# Tuning a nanobody against an auxin-responsive protein

The target is an auxin-responsive protein from Triticinae.

Target sequence: MEPVDAQLRLGPPSSGGALAATDRKYVKVSIQGAPYLRQVDLRAYGGYAELRAALLSLTGQQLDLAVAYEDEDGDLMLVGDLPWDMFVDSCKKLLIYKRRLI

Starting nanobody, numbered sequentially along the chain like the target: EVQLVESGGGLVEAGGSLRLSCVASGLTSSIISMAWFRQVPGQEREFVSHIHLFSDSTYYADSVKGRFTISRDNAKNAMYLQMNELKPDDTAVYYCAAVTPRSFKIRQPGDYQFWGQGTQVTVSS

The two are predicted to dock like this:
Amino acid sequence: MEPVDAQLRLGPPSSGGALAATDRKYVKVSIQGAPYLRQVDLRAYGGYAELRAALLSLTGQQLDLAVAYEDEDGDLMLVGDLPWDMFVDSCKKLLIYKRRLI
Amino acid sequence: EVQLVESGGGLVEAGGSLRLSCVASGLTSSIISMAWFRQVPGQEREFVSHIHLFSDSTYYADSVKGRFTISRDNAKNAMYLQMNELKPDDTAVYYCAAVTPRSFKIRQPGDYQFWGQGTQVTVSS
Repeated sequence: MEPVDAQLRLGPPSSGGALAATDRKYVKVSIQGAPYLRQVDLRAYGGYAELRAALLSLTGQQLDLAVAYEDEDGDLMLVGDLPWDMFVDSCKKLLIYKRRLI
Repeated sequence: EVQLVESGGGLVEAGGSLRLSCVASGLTSSIISMAWFRQVPGQEREFVSHIHLFSDSTYYADSVKGRFTISRDNAKNAMYLQMNELKPDDTAVYYCAAVTPRSFKIRQPGDYQFWGQGTQVTVSS
């Protein structure tokens, strides 16, 4: 049940009235090895910690996963390098993949 | 280690078509993206097309958009470039490239980790 809600509306609506309905940013989430596509609303989260918790829920709490994102130009970036607001503005798609051991 | 081998190049008349293939071998599950670049002697490698292997997002240089199509076949560890409506300006050595997960700019050849040896495409007028 959680994955369906996460695709449409992960996290509660923001408080603040009318602007909450127009202040959304849905991005698609591609998971390595998964045949399906998920979505999250990046503006439903207050920061990276909430995003990471949501992504763990989508992946069934799998360990050793890493998260990257594609920006508008298609460039790949690792999640966490930018301030949260800049990340939200630049993120087009999220990519979740299995972290390799060194 | 990842090894990339290109094939499918050749001589073709302007307006014709070619399909390039790139077969990956070795530790191929470590690759997150693959791309095609091309190079004319004396010039830097030029971005042609890119595919993210998990999302299947595709990107093209403006000069080839609408004429070239990148695709992949995970079962064969292969990437393809279908080139239609070829022009003499498309003449170059075409290279397959790949990268493991890291921050990178898809249009910058210096950001790619693995390269094939190239295949010549020659378009005669």

Every structure and binding outcome here comes from computer prediction, not from measurement.

## 1. T100S

Problem: The nanobody's T100, in CDR3, has no lasting contact with the target. What does trimming it to serine do?

Solution: The variant ties with the starting design in the prediction and is not kept. S100 makes no stable contact either, so the missing methyl group probably matters little to the interface.

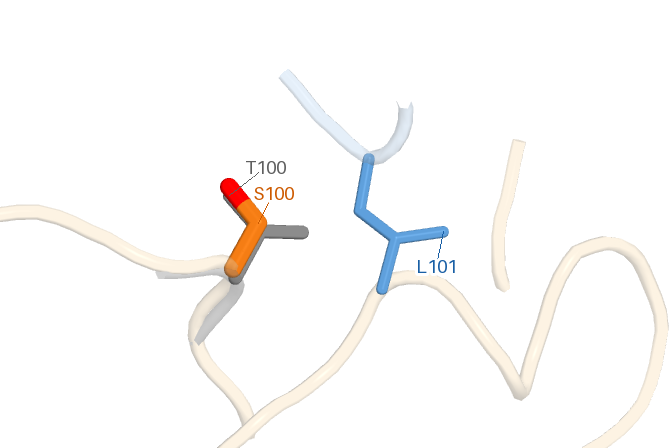
T100S near target L101, with the old side chain in gray, the new one in orange and target residues in blue. Dashes in these pictures mark polar contacts in a single prediction; the text follows the consensus of the predictions, so the two can differ.

## 2. S29H

Problem: In CDR1, S29 only grazes the target's Q32 and R100. How does the larger histidine fare?

Solution: Predicted binding is about the same, and serine stays. H29 just brushes Q32, which suggests that this position is too peripheral for the ring to contribute.

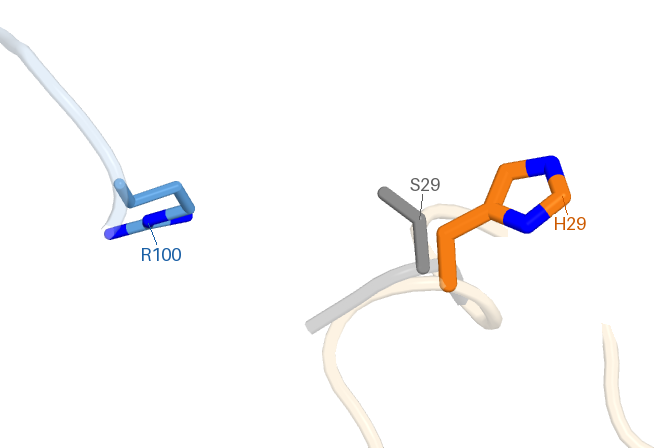
S29H with target R100.

## 3. F54D

Problem: The ring of F54, in CDR2, rests against target Q32 and Y97. What happens with a small, negatively charged aspartate?

Solution: The variant is level by the score, so the starting design stands. D54 touches and hydrogen-bonds to target S30 instead. Nearby contacts reshuffle: the binder's Y59 gains a hydrogen bond to target K92, for example, while its S55 loses one to E70. Gains and losses may cancel, and the aromatic ring appears dispensable.

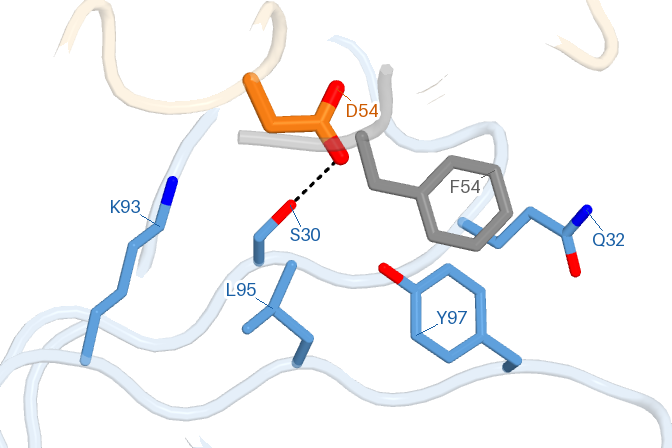
F54D with target S30, Q32, K93, L95 and Y97.

## 4. I106F

Problem: I106, in CDR3, lies against target G74 and hydrogen-bonds to D75 through its backbone. How does phenylalanine compare?

Solution: It is a poorer predicted binder and is dropped. F106 keeps both interactions and also presses against D75, so lost contacts do not explain the result. A bulky ring may be an awkward neighbor for this acidic turn of the target.

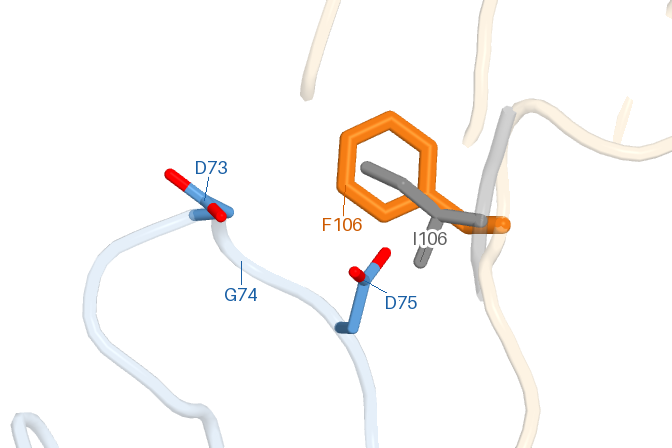
I106F with target D73, G74 and D75.

## 5. S57Y

Problem: S57, in CDR2, hydrogen-bonds to both E70 and K93 of the target. What if tyrosine supplies the hydroxyl?

Solution: The variant comes out far behind in the prediction. The complex cannot be modelled reliably, leaving no new contacts to interpret. Tyrosine holds its hydroxyl much farther from the backbone, and probably cannot fit where serine bridges the two charged residues.

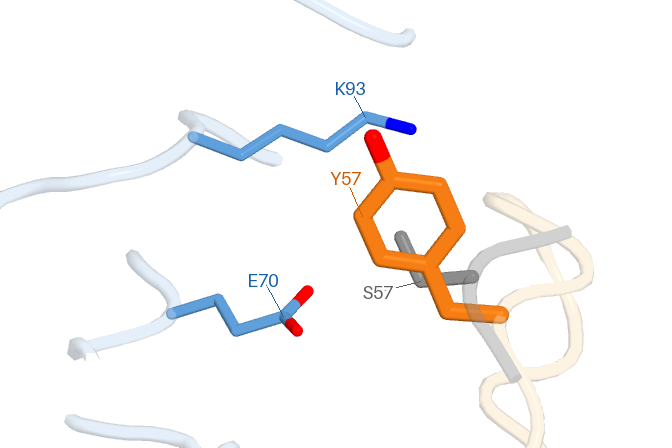
S57Y with target E70 and K93.

## 6. S57Q

Problem: Glutamine is flexible and can both donate and accept hydrogen bonds. How does it do in place of S57, between target E70 and K93?

Solution: It is greatly inferior to the starting design by the score, again without a trustworthy binding geometry. Serine stays. Polarity alone seems insufficient here, and the side chain likely has to be small as well.

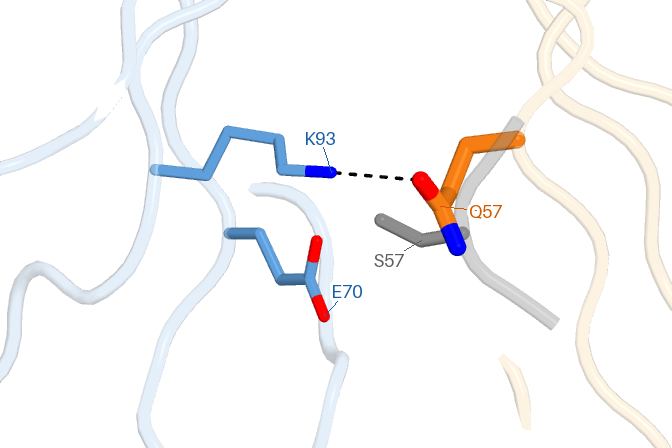
S57Q with target E70 and K93.

## 7. F54L

Problem: Back in CDR2, F54 contacts target Q32 and Y97. What follows from replacing its flat ring with leucine?

Solution: This variant is a better predicted binder and becomes the best design so far. L54 keeps both partners and adds target S30, I31 and L95. The branched, nonpolar side chain seems to settle more fully into this patch, where two target strands present their residues side by side. That apparently outweighs two losses in CDR3: P101's contact with target Y97, and S103's hydrogen bond to the backbone of target L78.

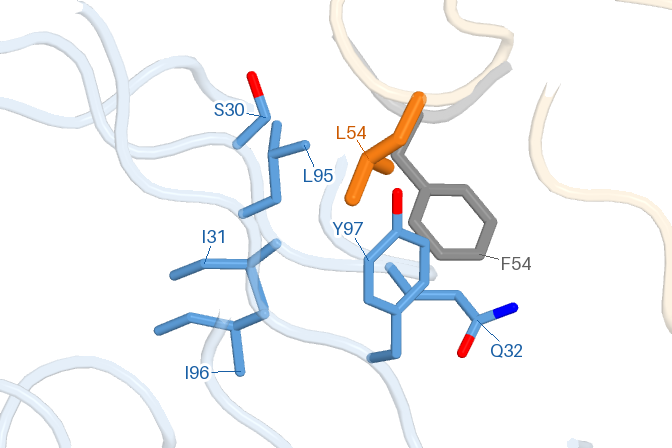
F54L with target S30, I31, Q32, L95, I96 and Y97.

## 8. S55N

Problem: With F54L carried forward, the neighboring S55 hydrogen-bonds to target E70. What difference does asparagine make?

Solution: The prediction hardly moves, and the mutation is not adopted. N55 forms a hydrogen bond to the same glutamate, and the binder's Y59 now also leans on E70. Either small polar side chain appears able to do this job.

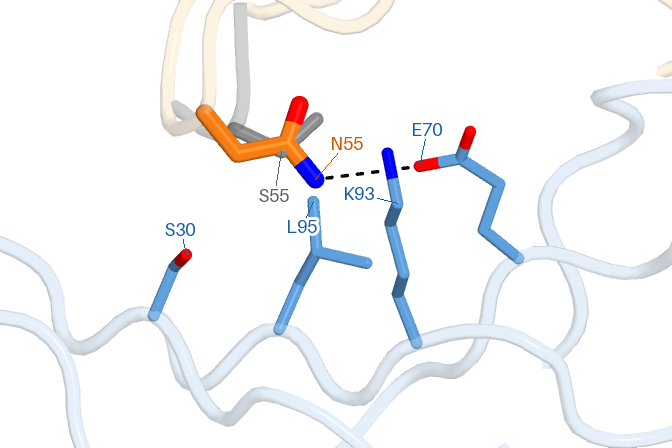
S55N with target S30, E70, K93 and L95.

## 9. P101G

Problem: The binder's P101, in CDR3, has only a glancing contact with target I102. What is the effect of glycine?

Solution: The variant comes out behind the best design so far in the prediction. G101 only skims target Y97, and two contacts vanish elsewhere: binder I32 with Y97, and binder L54 with target S30. Proline restricts the backbone while glycine frees it, so P101 may help by holding the loops in shape.

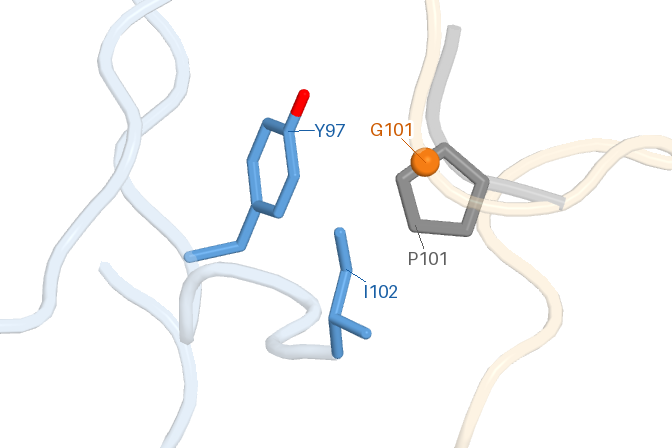
P101G with target Y97 and I102.

## 10. Y59R

Problem: Y59, in CDR2, hydrogen-bonds to target E70 and lies across D73 and G74. How does a positively charged arginine fare on this acidic surface?

Solution: By the score, it is inferior, so tyrosine stays. R59 still touches D73 and bonds to the backbone of E72, but it gives up E70 and G74 and forms no salt bridge. New hydrogen bonds from binder S103 to target L78 and D81 do not make up the difference. Tyrosine's flat ring and well-placed hydroxyl probably matter more than opposite charge.

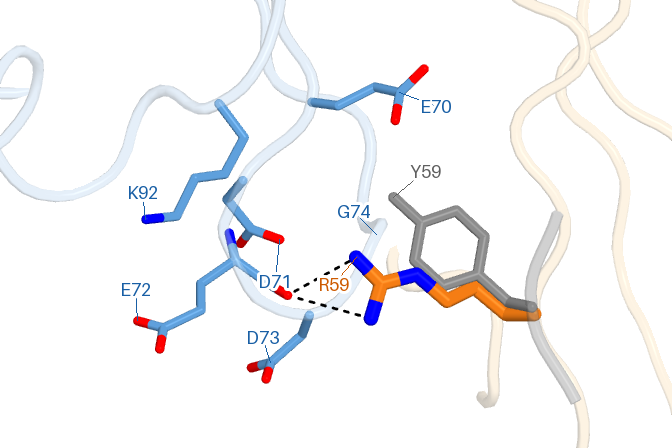
Y59R with target E70, D71, E72, D73, G74 and K92.

## 11. L54Y

Problem: L54 nestles among target S30, I31, Q32, L95 and Y97. What does tyrosine, a ring with a polar tip, do here?

Solution: It makes a much poorer predicted binder and is discarded. Y54 hydrogen-bonds to Q32 and touches Q32 and Y97, but loses S30, I31 and L95. Some contacts of the starting design return elsewhere. As with phenylalanine, the ring seems unable to seat itself as leucine does, and the added hydrogen bond does not compensate.

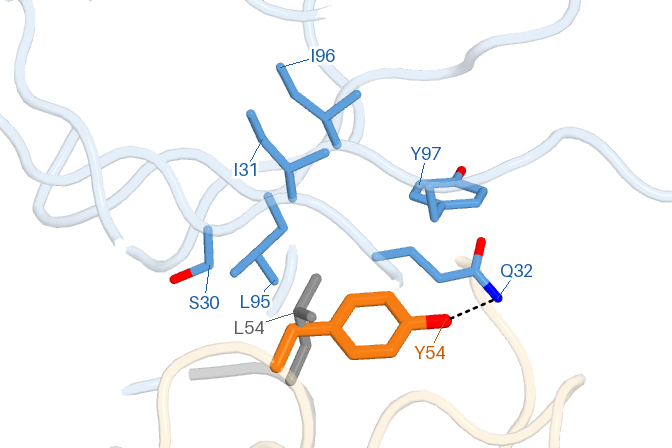
L54Y with target S30, I31, Q32, L95, I96 and Y97.

## 12. F104R

Problem: F104, in CDR3, holds target L76 in two ways, with a backbone-to-backbone hydrogen bond and with its ring against the side chain. What changes with arginine?

Solution: The variant falls far behind in the prediction and is set aside. The backbone bond survives, but the side-chain contact is gone. A long, charged residue is likely a poor match for leucine's nonpolar surface. Gains elsewhere, including a salt bridge from binder R107 to target D75, do not rescue it.

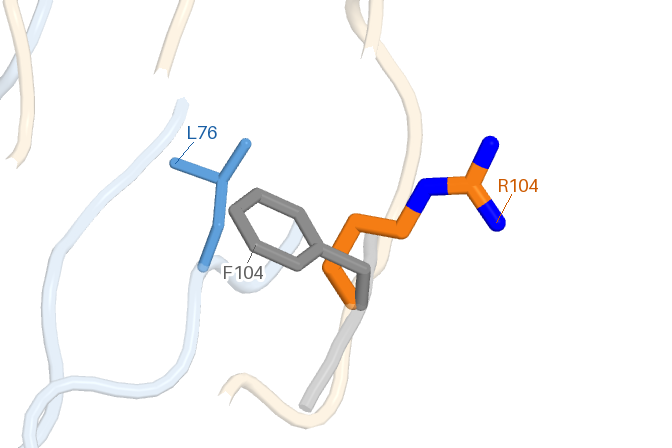
F104R with target L76.

## 13. I32E

Problem: In the best design so far, I32 of CDR1 sits against target Y97. What happens when it becomes glutamate?

Solution: The result is far inferior by the score, and isoleucine stays. E32 touches both L76 and Y97 of the target, but has no hydrogen bond or salt bridge to it. Placing an unpaired charge against these hydrophobic residues probably costs more than the extra contact provides.

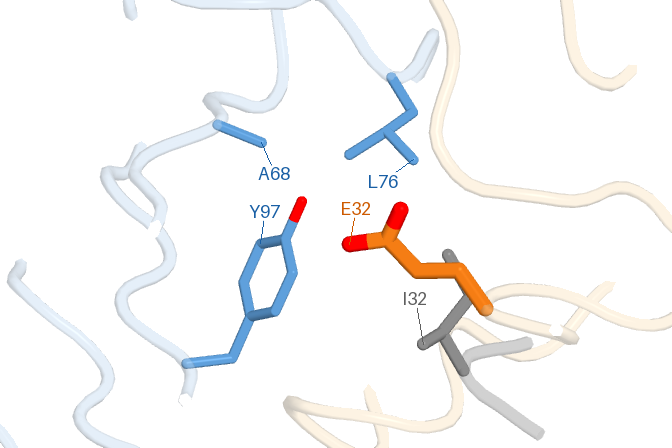
I32E with target A68, L76 and Y97.

## 14. L54I

Problem: Isoleucine has the same atoms as leucine but branches closer to the backbone. How does it handle L54's contacts with target S30, I31, Q32, L95 and Y97?

Solution: The two are about even as predicted binders, so leucine is retained. I54 keeps S30, Q32 and L95 while losing I31 and Y97. Other binder residues pick up contacts, including P101 with Y97 and I32 with L76. The patch seems to accept either branched, nonpolar shape.

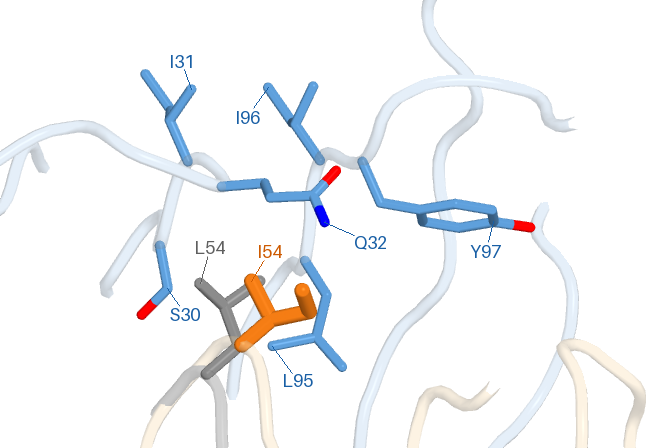
L54I with target S30, I31, Q32, L95, I96 and Y97.

## 15. S57T

Problem: S57 still links target E70 and K93. What does threonine, with the same hydroxyl and one more methyl group, do there?

Solution: This variant is a poorer predicted binder than the best design so far and is not kept. T57 holds the hydrogen bond to K93 but loses the one to E70. The methyl may push the hydroxyl out of position, in line with the larger penalties for tyrosine and glutamine.

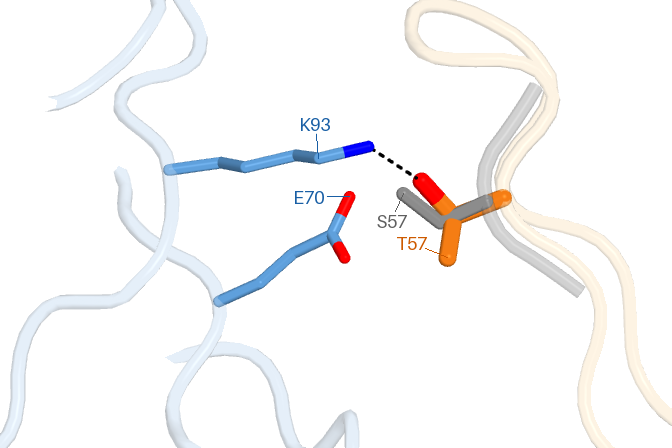
S57T with target E70 and K93.

## 16. R102L

Problem: The binder's R102, in CDR3, makes only marginal contact with target L76. How does leucine compare?

Solution: The variant comes out ahead in the prediction, and R102L joins F54L in the best design so far. L102 fits against target L78, Y97 and L101. These hydrophobic residues offer little to a charged arginine, whereas leucine can probably shield them from water and add useful packing.

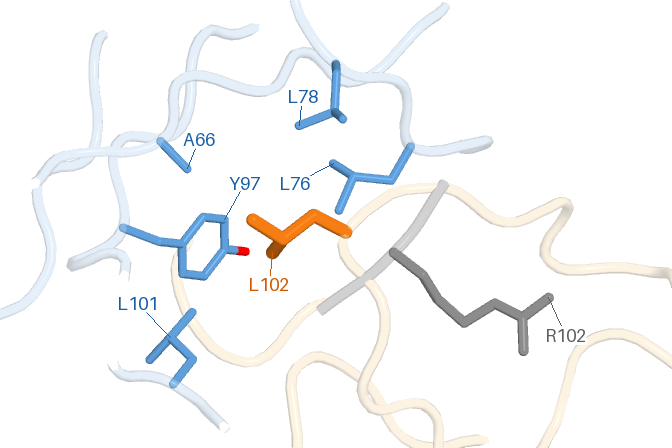
R102L with target A66, L76, L78, Y97 and L101.

## 17. F104W

Problem: F104 lies against target L76 and hydrogen-bonds to its backbone. What does the larger aromatic tryptophan bring?

Solution: It is a far poorer predicted binder, and phenylalanine stays. W104 preserves both interactions, so the contacts do not account for the drop. Taken with the arginine result, this suggests a site that needs a nonpolar side chain of a particular size and shape.

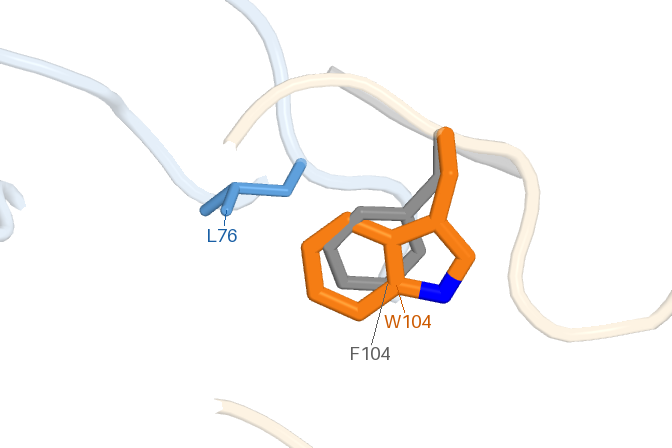
F104W with target L76.

## The final design

The best design overall carries F54L+R102L. It is a much better predicted binder than the starting nanobody, and its interface is modelled with confidence.

Final sequence: EVQLVESGGGLVEAGGSLRLSCVASGLTSSIISMAWFRQVPGQEREFVSHIHLLSDSTYYADSVKGRFTISRDNAKNAMYLQMNELKPDDTAVYYCAAVTPLSFKIRQPGDYQFWGQGTQVTVSS

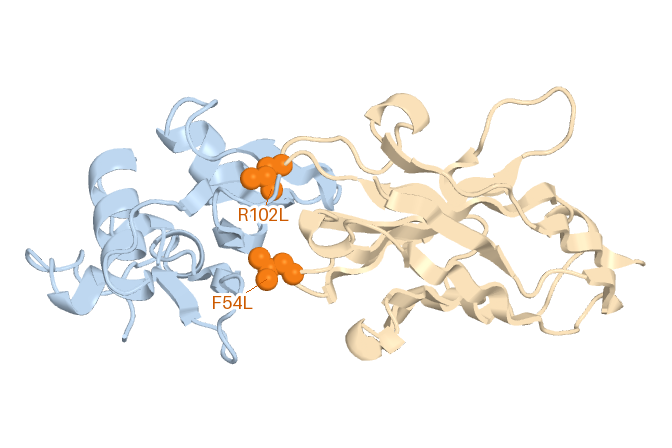
The final complex, with the target in pale blue, the binder in pale orange and the side chains of F54L+R102L as orange spheres.

## What this target wants from a binder

The predictions favor branched, nonpolar side chains around target Y97. Leucine, or equally isoleucine, suits binder position 54, facing target S30, Q32 and L95. Leucine at 102 covers target L78, Y97 and L101, while the binder's I32 meets Y97 directly. Aromatic rings at 54 and glutamate at 32 are disfavored.

Target E70 is the polar center, met by the binder's H52, S55, S57 and Y59. The predictions favor serine at 57, where even threonine is worse, and tyrosine over arginine at 59. Position 55 also tolerates asparagine.

CDR3 follows the target from D73 to L76, with backbone-mediated hydrogen bonds from F104, I106 and R107 and a salt bridge from K105 to D75. Here the predictions favor keeping F104 and I106, avoiding larger rings at either and arginine at 104. They also favor the binder's P101 over glycine, probably for its rigidity. The mutations tried at the peripheral positions 29 and 100 make little predicted difference.